Client: The target is the Sulfolobus virus coat protein C-terminal domain-containing protein from an unclassified Thermoproteus: MPKRKAPDNLVGETISRILDRCGVAGPMRATYHGFGRKIWSIAQKHGDQSSINDAIAQYQTHYGANPEILKIITESLLKLNYT

The starting nanobody, numbered sequentially along its chain, is: QVQLQESGGGLVQAGSSLRLACAATGSNFYTVNMGWYRQAPGKQRGMVAIITLTDRTNYADSVKGRFTISRDNAKNTVYLQMNSLKPEDTATYYCHADVFRITPRGVLEYDYWGQGTQVTVSS

Backbone model:
């Protein structure tokens, strides 16, 4: 069954909407967009949960990203990729 | 479905404290913003306090310094500590949650409201 692929602008728009509603402003927006692109790349390569967990831990630990926002972005992009 | 359950209301004398709690329950949801609103008879429902996922807060001017909102994300629960209560704080207090549901078609946003809990402050 062929995977549905979303265009890059939909990925960015999805992330921006999440960040708007979560009240994220300033430089951290770029950090979350970077995370989202990393997750999207992993997802498109049939990435395993271990790679996703490592990305979440990296962004939480090294960038101080909020773990709930990382989880929301992750689930959103994974569901977008597999539709 | 997401359900919000408030607790902690009651009748107290002016100067007293109360702590309200509101738990969000259900499946397949993320609470984003949570908060408390209140409505006295003959008035419109007004914001009291809001807290974001990142613990940023916003308060109505009339409660600043007296009320404190907090949340426990593991329990999907929001609290309102109400100190130095005044008769003008008398109202029905409603819990509100701004919720994401994530679907294959995208992120859906919903507002959920509790049934309300009465706070009555006598002089």
């Amino acid at each position: 069954m062929p995977k549905r692929k979303a265009p890059d602008n939909l990925v960015g728009e999805t992330i921006s909407r999440i960040l708007d509603r979560c009240g994220v402003a300033g430089p951290m927006r770029a950090t979350y967009h970077g995370f989202g692109r990393k997750i999207w790349s992993i997802a498109q390569k049939h990435g395993d949960q271990s790679s996703i967990n490592d990305a979440i831990a990296q962004y939480q630990t090294h960038y101080g990203a909020n773990p709930e926002i990382l989880k929301i972005i992750t689930e959103s992009l994974l569901k977008l990729n597999y539709t | 479905q997401v359900q919000l359950q408030e607790s902690g209301g009651g009748l107290v004398q002016a100067g007293s404290s109360l702590r309200l709690a509101c738990a969000a329950t259900g499946s397949n949801f993320y609470t984003v913003n949570m908060g408390w609103y209140r409505q006295a008879p003959g008035k419109q429902r007004g914001m009291v306090a809001i807290i974001t996922l990142t613990d940023r807060t916003n308060y109505a001017d009339s409660v600043k310094g007296r009320f404190t909102i907090s949340r426990d994300n593991a329990k999907n629960t929001v609290y309102l500590q109400m100190n130095s209560l005044k008769p003008e704080d008398t109202a029905t207090y409603y819990c509100h949650a701004d919720v994401f549901r994530i679907t294959p078609r995208g992120v859906l946003e919903y507002d959920y409201w509790g049934q309300g809990t009465q706070v009555t402050v006598s002089s």

Consultant: Every structure and binding effect here is inferred by computation rather than observed.

Client: Does Y30I increase binding, decrease it or leave it unchanged?

Consultant: Predicted binding decreases. The binder's Tyr30, in CDR1, rests against the target's Ile72 and Glu75 and hydrogen-bonds to Glu75. The mutant has no reliable pose, but a short, branched isoleucine probably cannot cover the same surface. The starting design remains the incumbent.

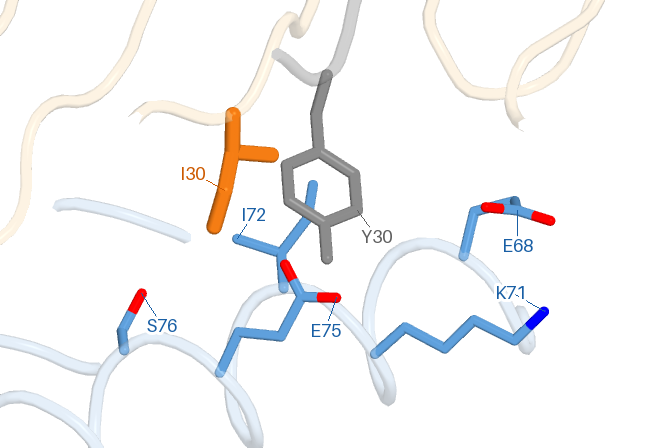
Y30I near the target's Ile72 and Glu75, with the old side chain gray, the new one orange and target residues blue. Here and below, any dashes link polar atoms that lie close in one sampled model; only those that persist from model to model count as bonds in the text.

Client: Should L53Y be avoided?

Consultant: Yes, modelled binding drops, so Leu53 stays. This CDR2 residue lies against the target's Glu68 and Ile69. Tyrosine yields no convincing placement, perhaps because its rigid ring is too large for that spot.

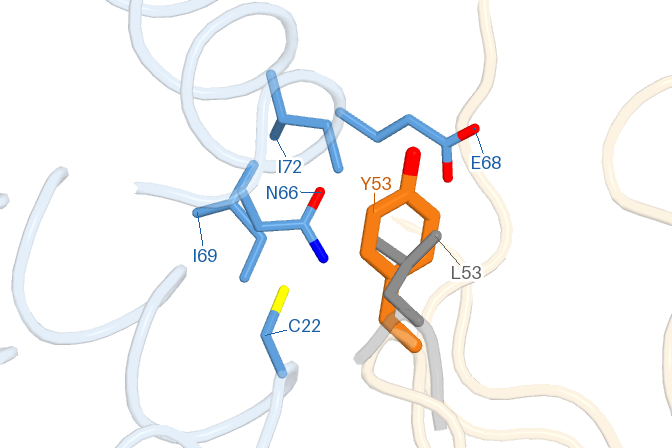
L53Y beside the target's Glu68 and Ile69.

Client: Any binding penalty from Y30F?

Consultant: None is predicted, and no bonus either. Phe30 gives up the hydrogen bond but still covers the target's Ile72 and Glu75, and reaches Lys71. Elsewhere, the binder's Asn73 meets the target's Glu68, while its Phe100 and Ile102 slip off Ile72. Set beside isoleucine, this suggests that the ring matters more than the hydroxyl. The incumbent stands.

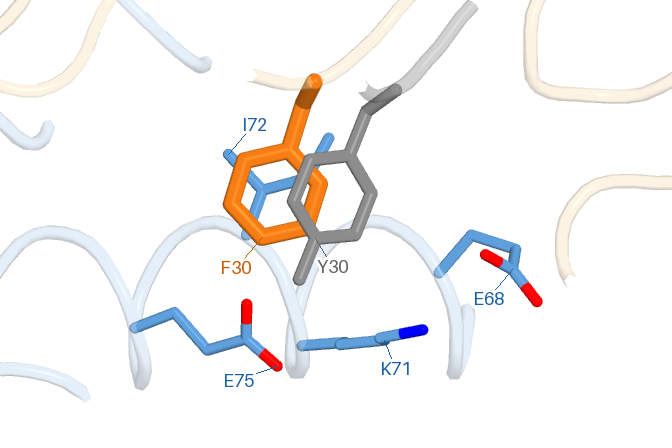
Y30F with the target's Lys71, Ile72 and Glu75.

Client: If the incumbent acquires V32W/E109Y, which way does binding move?

Consultant: Downward, by the prediction, so neither is kept. The binder's Val32 touches the target's Cys22, and Glu109, in CDR3, forms salt bridges with the target's Arg17 and Arg21. The mutant cannot be placed with confidence. Tryptophan may crowd Cys22, and tyrosine removes a complementary charge; either could be responsible.

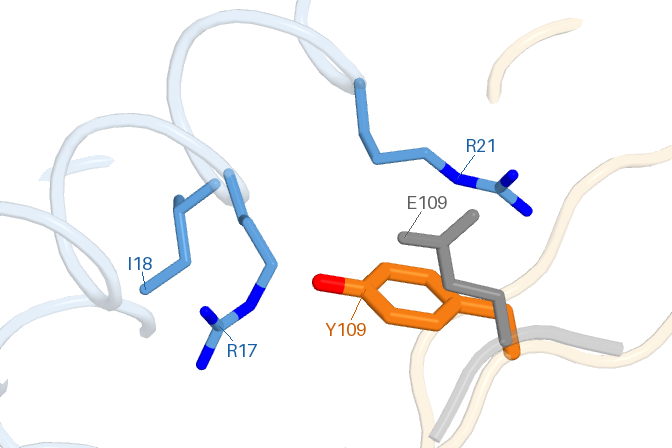
E109Y facing the target's Arg17 and Arg21.

Client: Does Y30S/D98E loosen the binder's hold?

Consultant: Yes, the computed hold is reduced, and the pair is dropped. Serine removes the ring that covers the target's Ile72. Glutamate keeps the charge of the binder's Asp98, which pairs with the target's Arg21, but extends it farther. I suspect the lost ring, though the edits are not separated and the pose is uncertain.

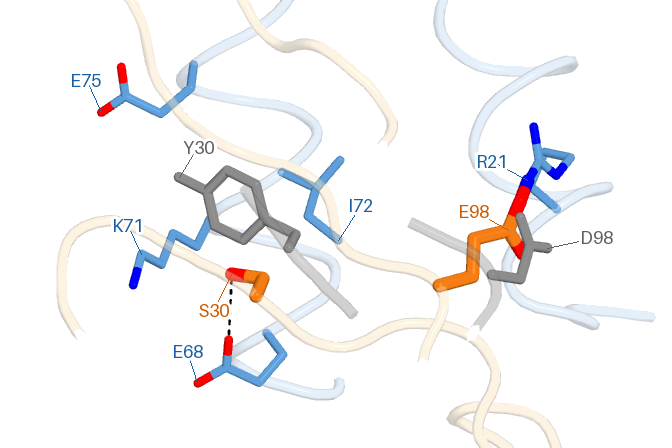
Y30S/D98E with the target's Arg21, Ile72 and Glu75.

Client: How would you classify the effect of F100H on binding?

Consultant: As a predicted decrease, so Phe100 stays. Its CDR3 ring sits among the target's Ile18, Arg21 and Ile72. Histidine gives no dependable pose; a smaller, more polar ring is presumably a poor partner for those isoleucines.

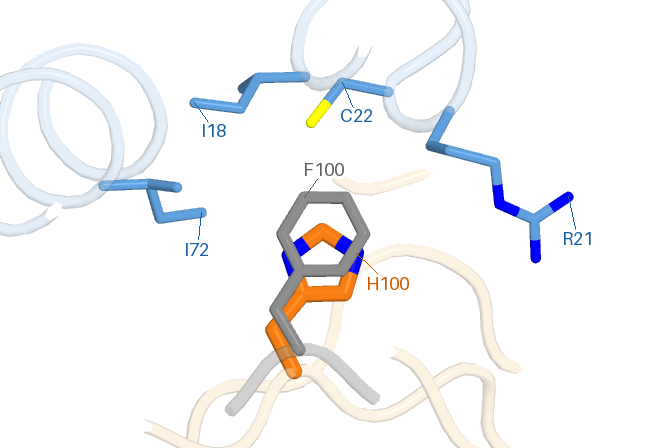
F100H laid onto the earlier design's pose, near the target's Ile18, Arg21 and Ile72.

Client: Is I102F one to avoid?

Consultant: Yes, binding is expected to fall, and the incumbent stands. The binder's Ile102 nestles against Ile72, Glu75 and Ser76 on a target helix, with its backbone hydrogen-bonded to Lys79. Phenylalanine leaves the pose unresolved. Both side chains are hydrophobic, so shape is the likelier problem.

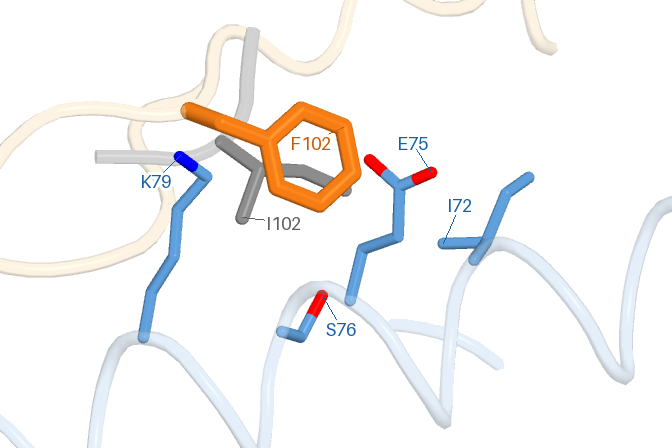
I102F by the target's Ile72, Glu75, Ser76 and Lys79.

Client: Does Y30F/V32D carry a penalty?

Consultant: Yes, a predicted penalty, with no trustworthy pose, so it is set aside. Y30F alone is about neutral, which points to V32D. Replacing the valine that touches the target's Cys22 with aspartate probably forces a charge into a nonpolar contact.

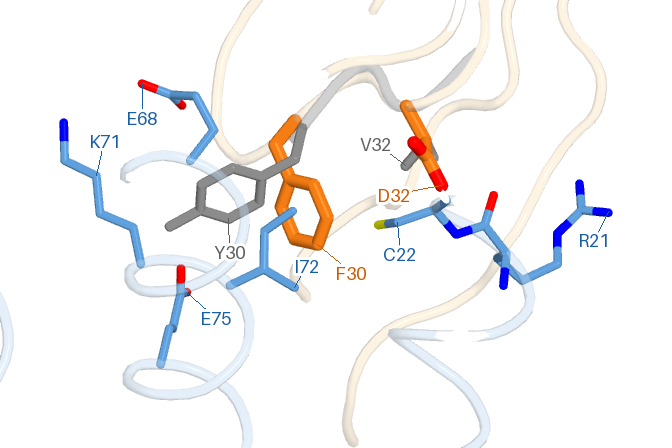
Y30F/V32D laid onto the earlier design's pose, near the target's Cys22, Ile72 and Glu75.

Client: Suppose the incumbent gains T31V/T52Y. Where does binding go?

Consultant: Upward, in the model, and this mutant becomes the incumbent. Binder position 31 has no lasting target contact before or after. Thr52 only grazes the target's Cys22, whereas Tyr52 lies across Cys22 and Gly23, where the lack of a glycine side chain leaves room for a ring. The binder's Leu53 also gains Cys22 and its Val32 gains Arg21, although Phe100 loses Ile72. Tyr52 is the plausible contributor, but it is not tested alone.

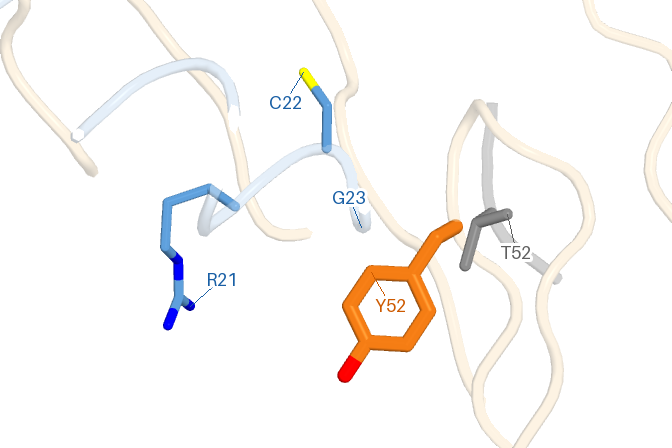
T52Y next to the target's Cys22 and Gly23.

Client: On this new incumbent, does L53Y weaken the hold?

Consultant: Yes, the predicted hold is greatly reduced, so leucine stays. The binder's Leu53 now fits against the target's Cys22 and Ile69 and shares a backbone hydrogen bond with Cys22. Tyrosine again has no credible pose, consistent with a site too tight for its ring.

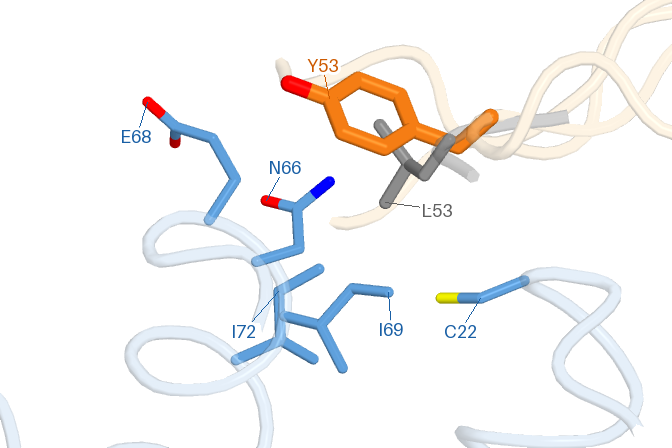
L53Y with the target's Cys22 and Ile69.

Client: Is binding increased, decreased or unchanged by D98E alone?

Consultant: Increased, according to the prediction, and the edit is carried forward. The binder's Glu98 keeps the salt bridge to the target's Arg21 and also packs against it, while Glu109 stops doing so. The extra methylene probably allows a more comfortable reach. This strengthens the suspicion against serine in Y30S/D98E, though the background differs.

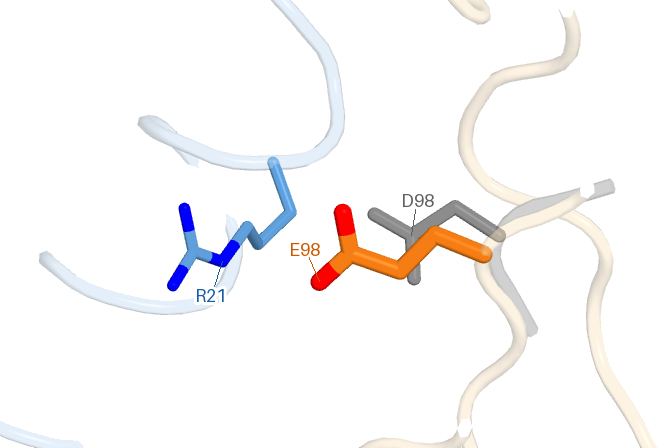
D98E beside the target's Arg21.

Client: Should I steer clear of T54S?

Consultant: No, it boosts modelled binding and joins the incumbent. The binder's Thr54 shares a backbone hydrogen bond with the target's Cys22, bonds to the Gly23 backbone and touches Val24. Ser54 keeps these and adds a side-chain bond to the Cys22 backbone, while Leu53 gains a backbone bond to the target's Asn66. Shedding the methyl may let the hydroxyl settle closer to this loop.

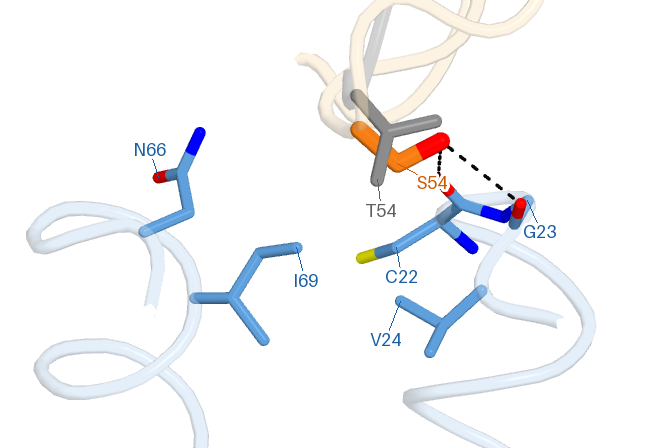
T54S against the target's Cys22, Gly23 and Val24.

Client: Is there a cost to S54D/I102L?

Consultant: Yes, a large predicted one, so both are discarded. The binder's Asp54 loses serine's hydrogen bonds and merely brushes the target's Asn66, while Tyr52 and Leu53 come away from Cys22. Aspartate cannot normally donate a hydrogen bond to backbone carbonyls, which may explain the retreat. Leu102 also loses the target's Ile72, so the blame cannot be assigned to one edit. New CDR3 contacts with the target's Arg17 and Arg21 do not compensate.

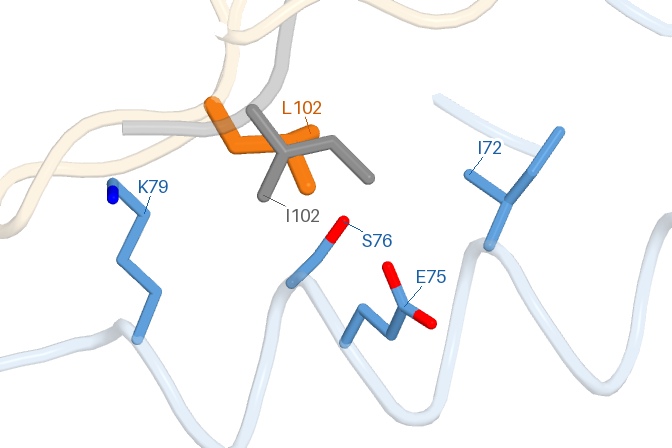
I102L near the target's Ile72, Glu75, Ser76 and Lys79.

Client: Which direction would binding take with Y30W/Y52L?

Consultant: Sharply downward, the model says, and the incumbent stands. The binder's Trp30 still hydrogen-bonds to the target's Glu75 and touches Lys71 and Ile72, but no longer packs against Glu75. Leu52 keeps the target's Gly23 but loses Cys22, and Val32 loses Arg21. Both replacements seem to fit less well than tyrosine, though their shares are unknown.

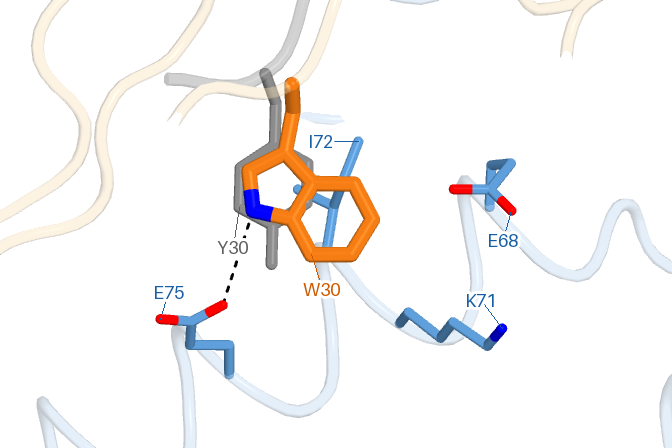
Y30W among the target's Lys71, Ile72 and Glu75.

Client: Does N33K/V107I reduce the hold on the target?

Consultant: No, the computed hold becomes firmer, and both edits are kept. The binder's Asn33 hydrogen-bonds to the backbone of the target's Arg21, whereas Lys33 finds no stable partner on the target. Ile107, like valine, touches the target's Ile18 and bonds through its backbone to Arg17. The binder's Glu109 gains a salt bridge with Arg21. Isoleucine may cover Ile18 more fully, but the contacts do not clearly explain the gain or credit either edit.

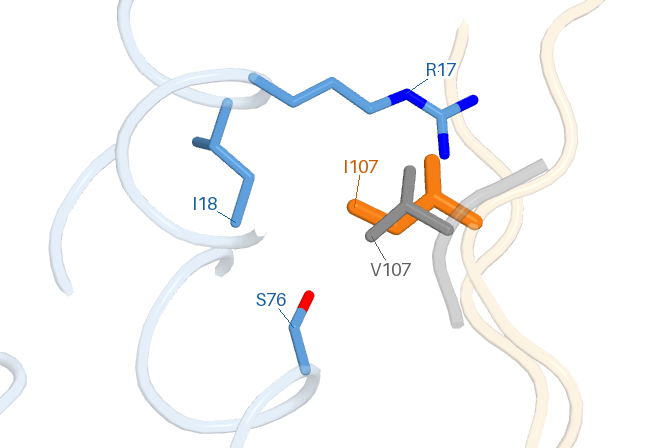
V107I alongside the target's Arg17 and Ile18.

Client: How do you classify Y52H/S54G?

Consultant: Predicted binding is decreased, so the incumbent stays. The binder's His52 still covers the target's Cys22 and Gly23. Gly54 keeps the backbone bond to Cys22 but loses the hydroxyl's bonds and the packing on Gly23 and Val24. The missing serine is the likelier cause, although histidine may contribute.

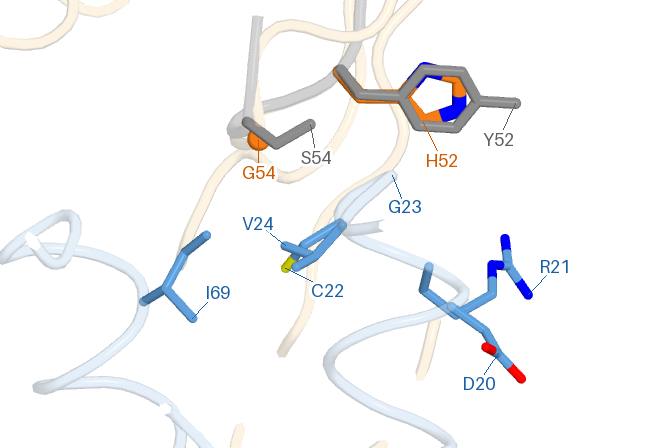
Y52H/S54G at the target's Cys22, Gly23 and Val24.

Client: Which design is best overall?

Consultant: The one carrying T31V/N33K/T52Y/T54S/D98E/V107I. It is predicted to bind far better than the start, with a confidently modelled interface: QVQLQESGGGLVQAGSSLRLACAATGSNFYVVKMGWYRQAPGKQRGMVAIIYLSDRTNYADSVKGRFTISRDNAKNTVYLQMNSLKPEDTATYYCHAEVFRITPRGILEYDYWGQGTQVTVSS

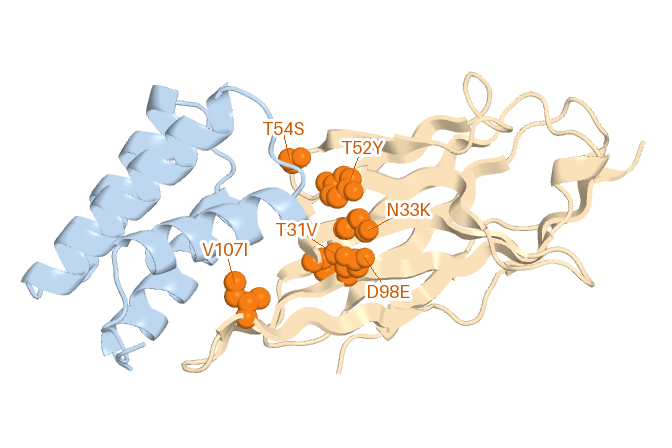
The final complex, with the target pale blue, the binder pale orange and side chains that differ from the start as orange spheres.

Client: What does this target want from a binder?

Consultant: Around the target's Cys22 to Val24, the predictions favor a close fit: tyrosine at binder position 52, leucine at 53, a small hydroxyl at 54 and valine at 32. Over the target's Ile18 and Ile72, they favor nonpolar cover from Phe100, Ile102 and Ile107, plus tyrosine or phenylalanine at 30. The target's Arg17 and Arg21 suit an acidic Glu109. Glutamate is also preferred at 98, though it is not a steady contact in the final model.

They disfavor tyrosine at 53, histidine at 100, phenylalanine at 102 and isoleucine at 30. On the weaker evidence of paired edits, they also argue against aspartate at 32 or 54, tryptophan at 30 or 32, and giving up the ring at 52, the hydroxyl at 54 or the charge at 109.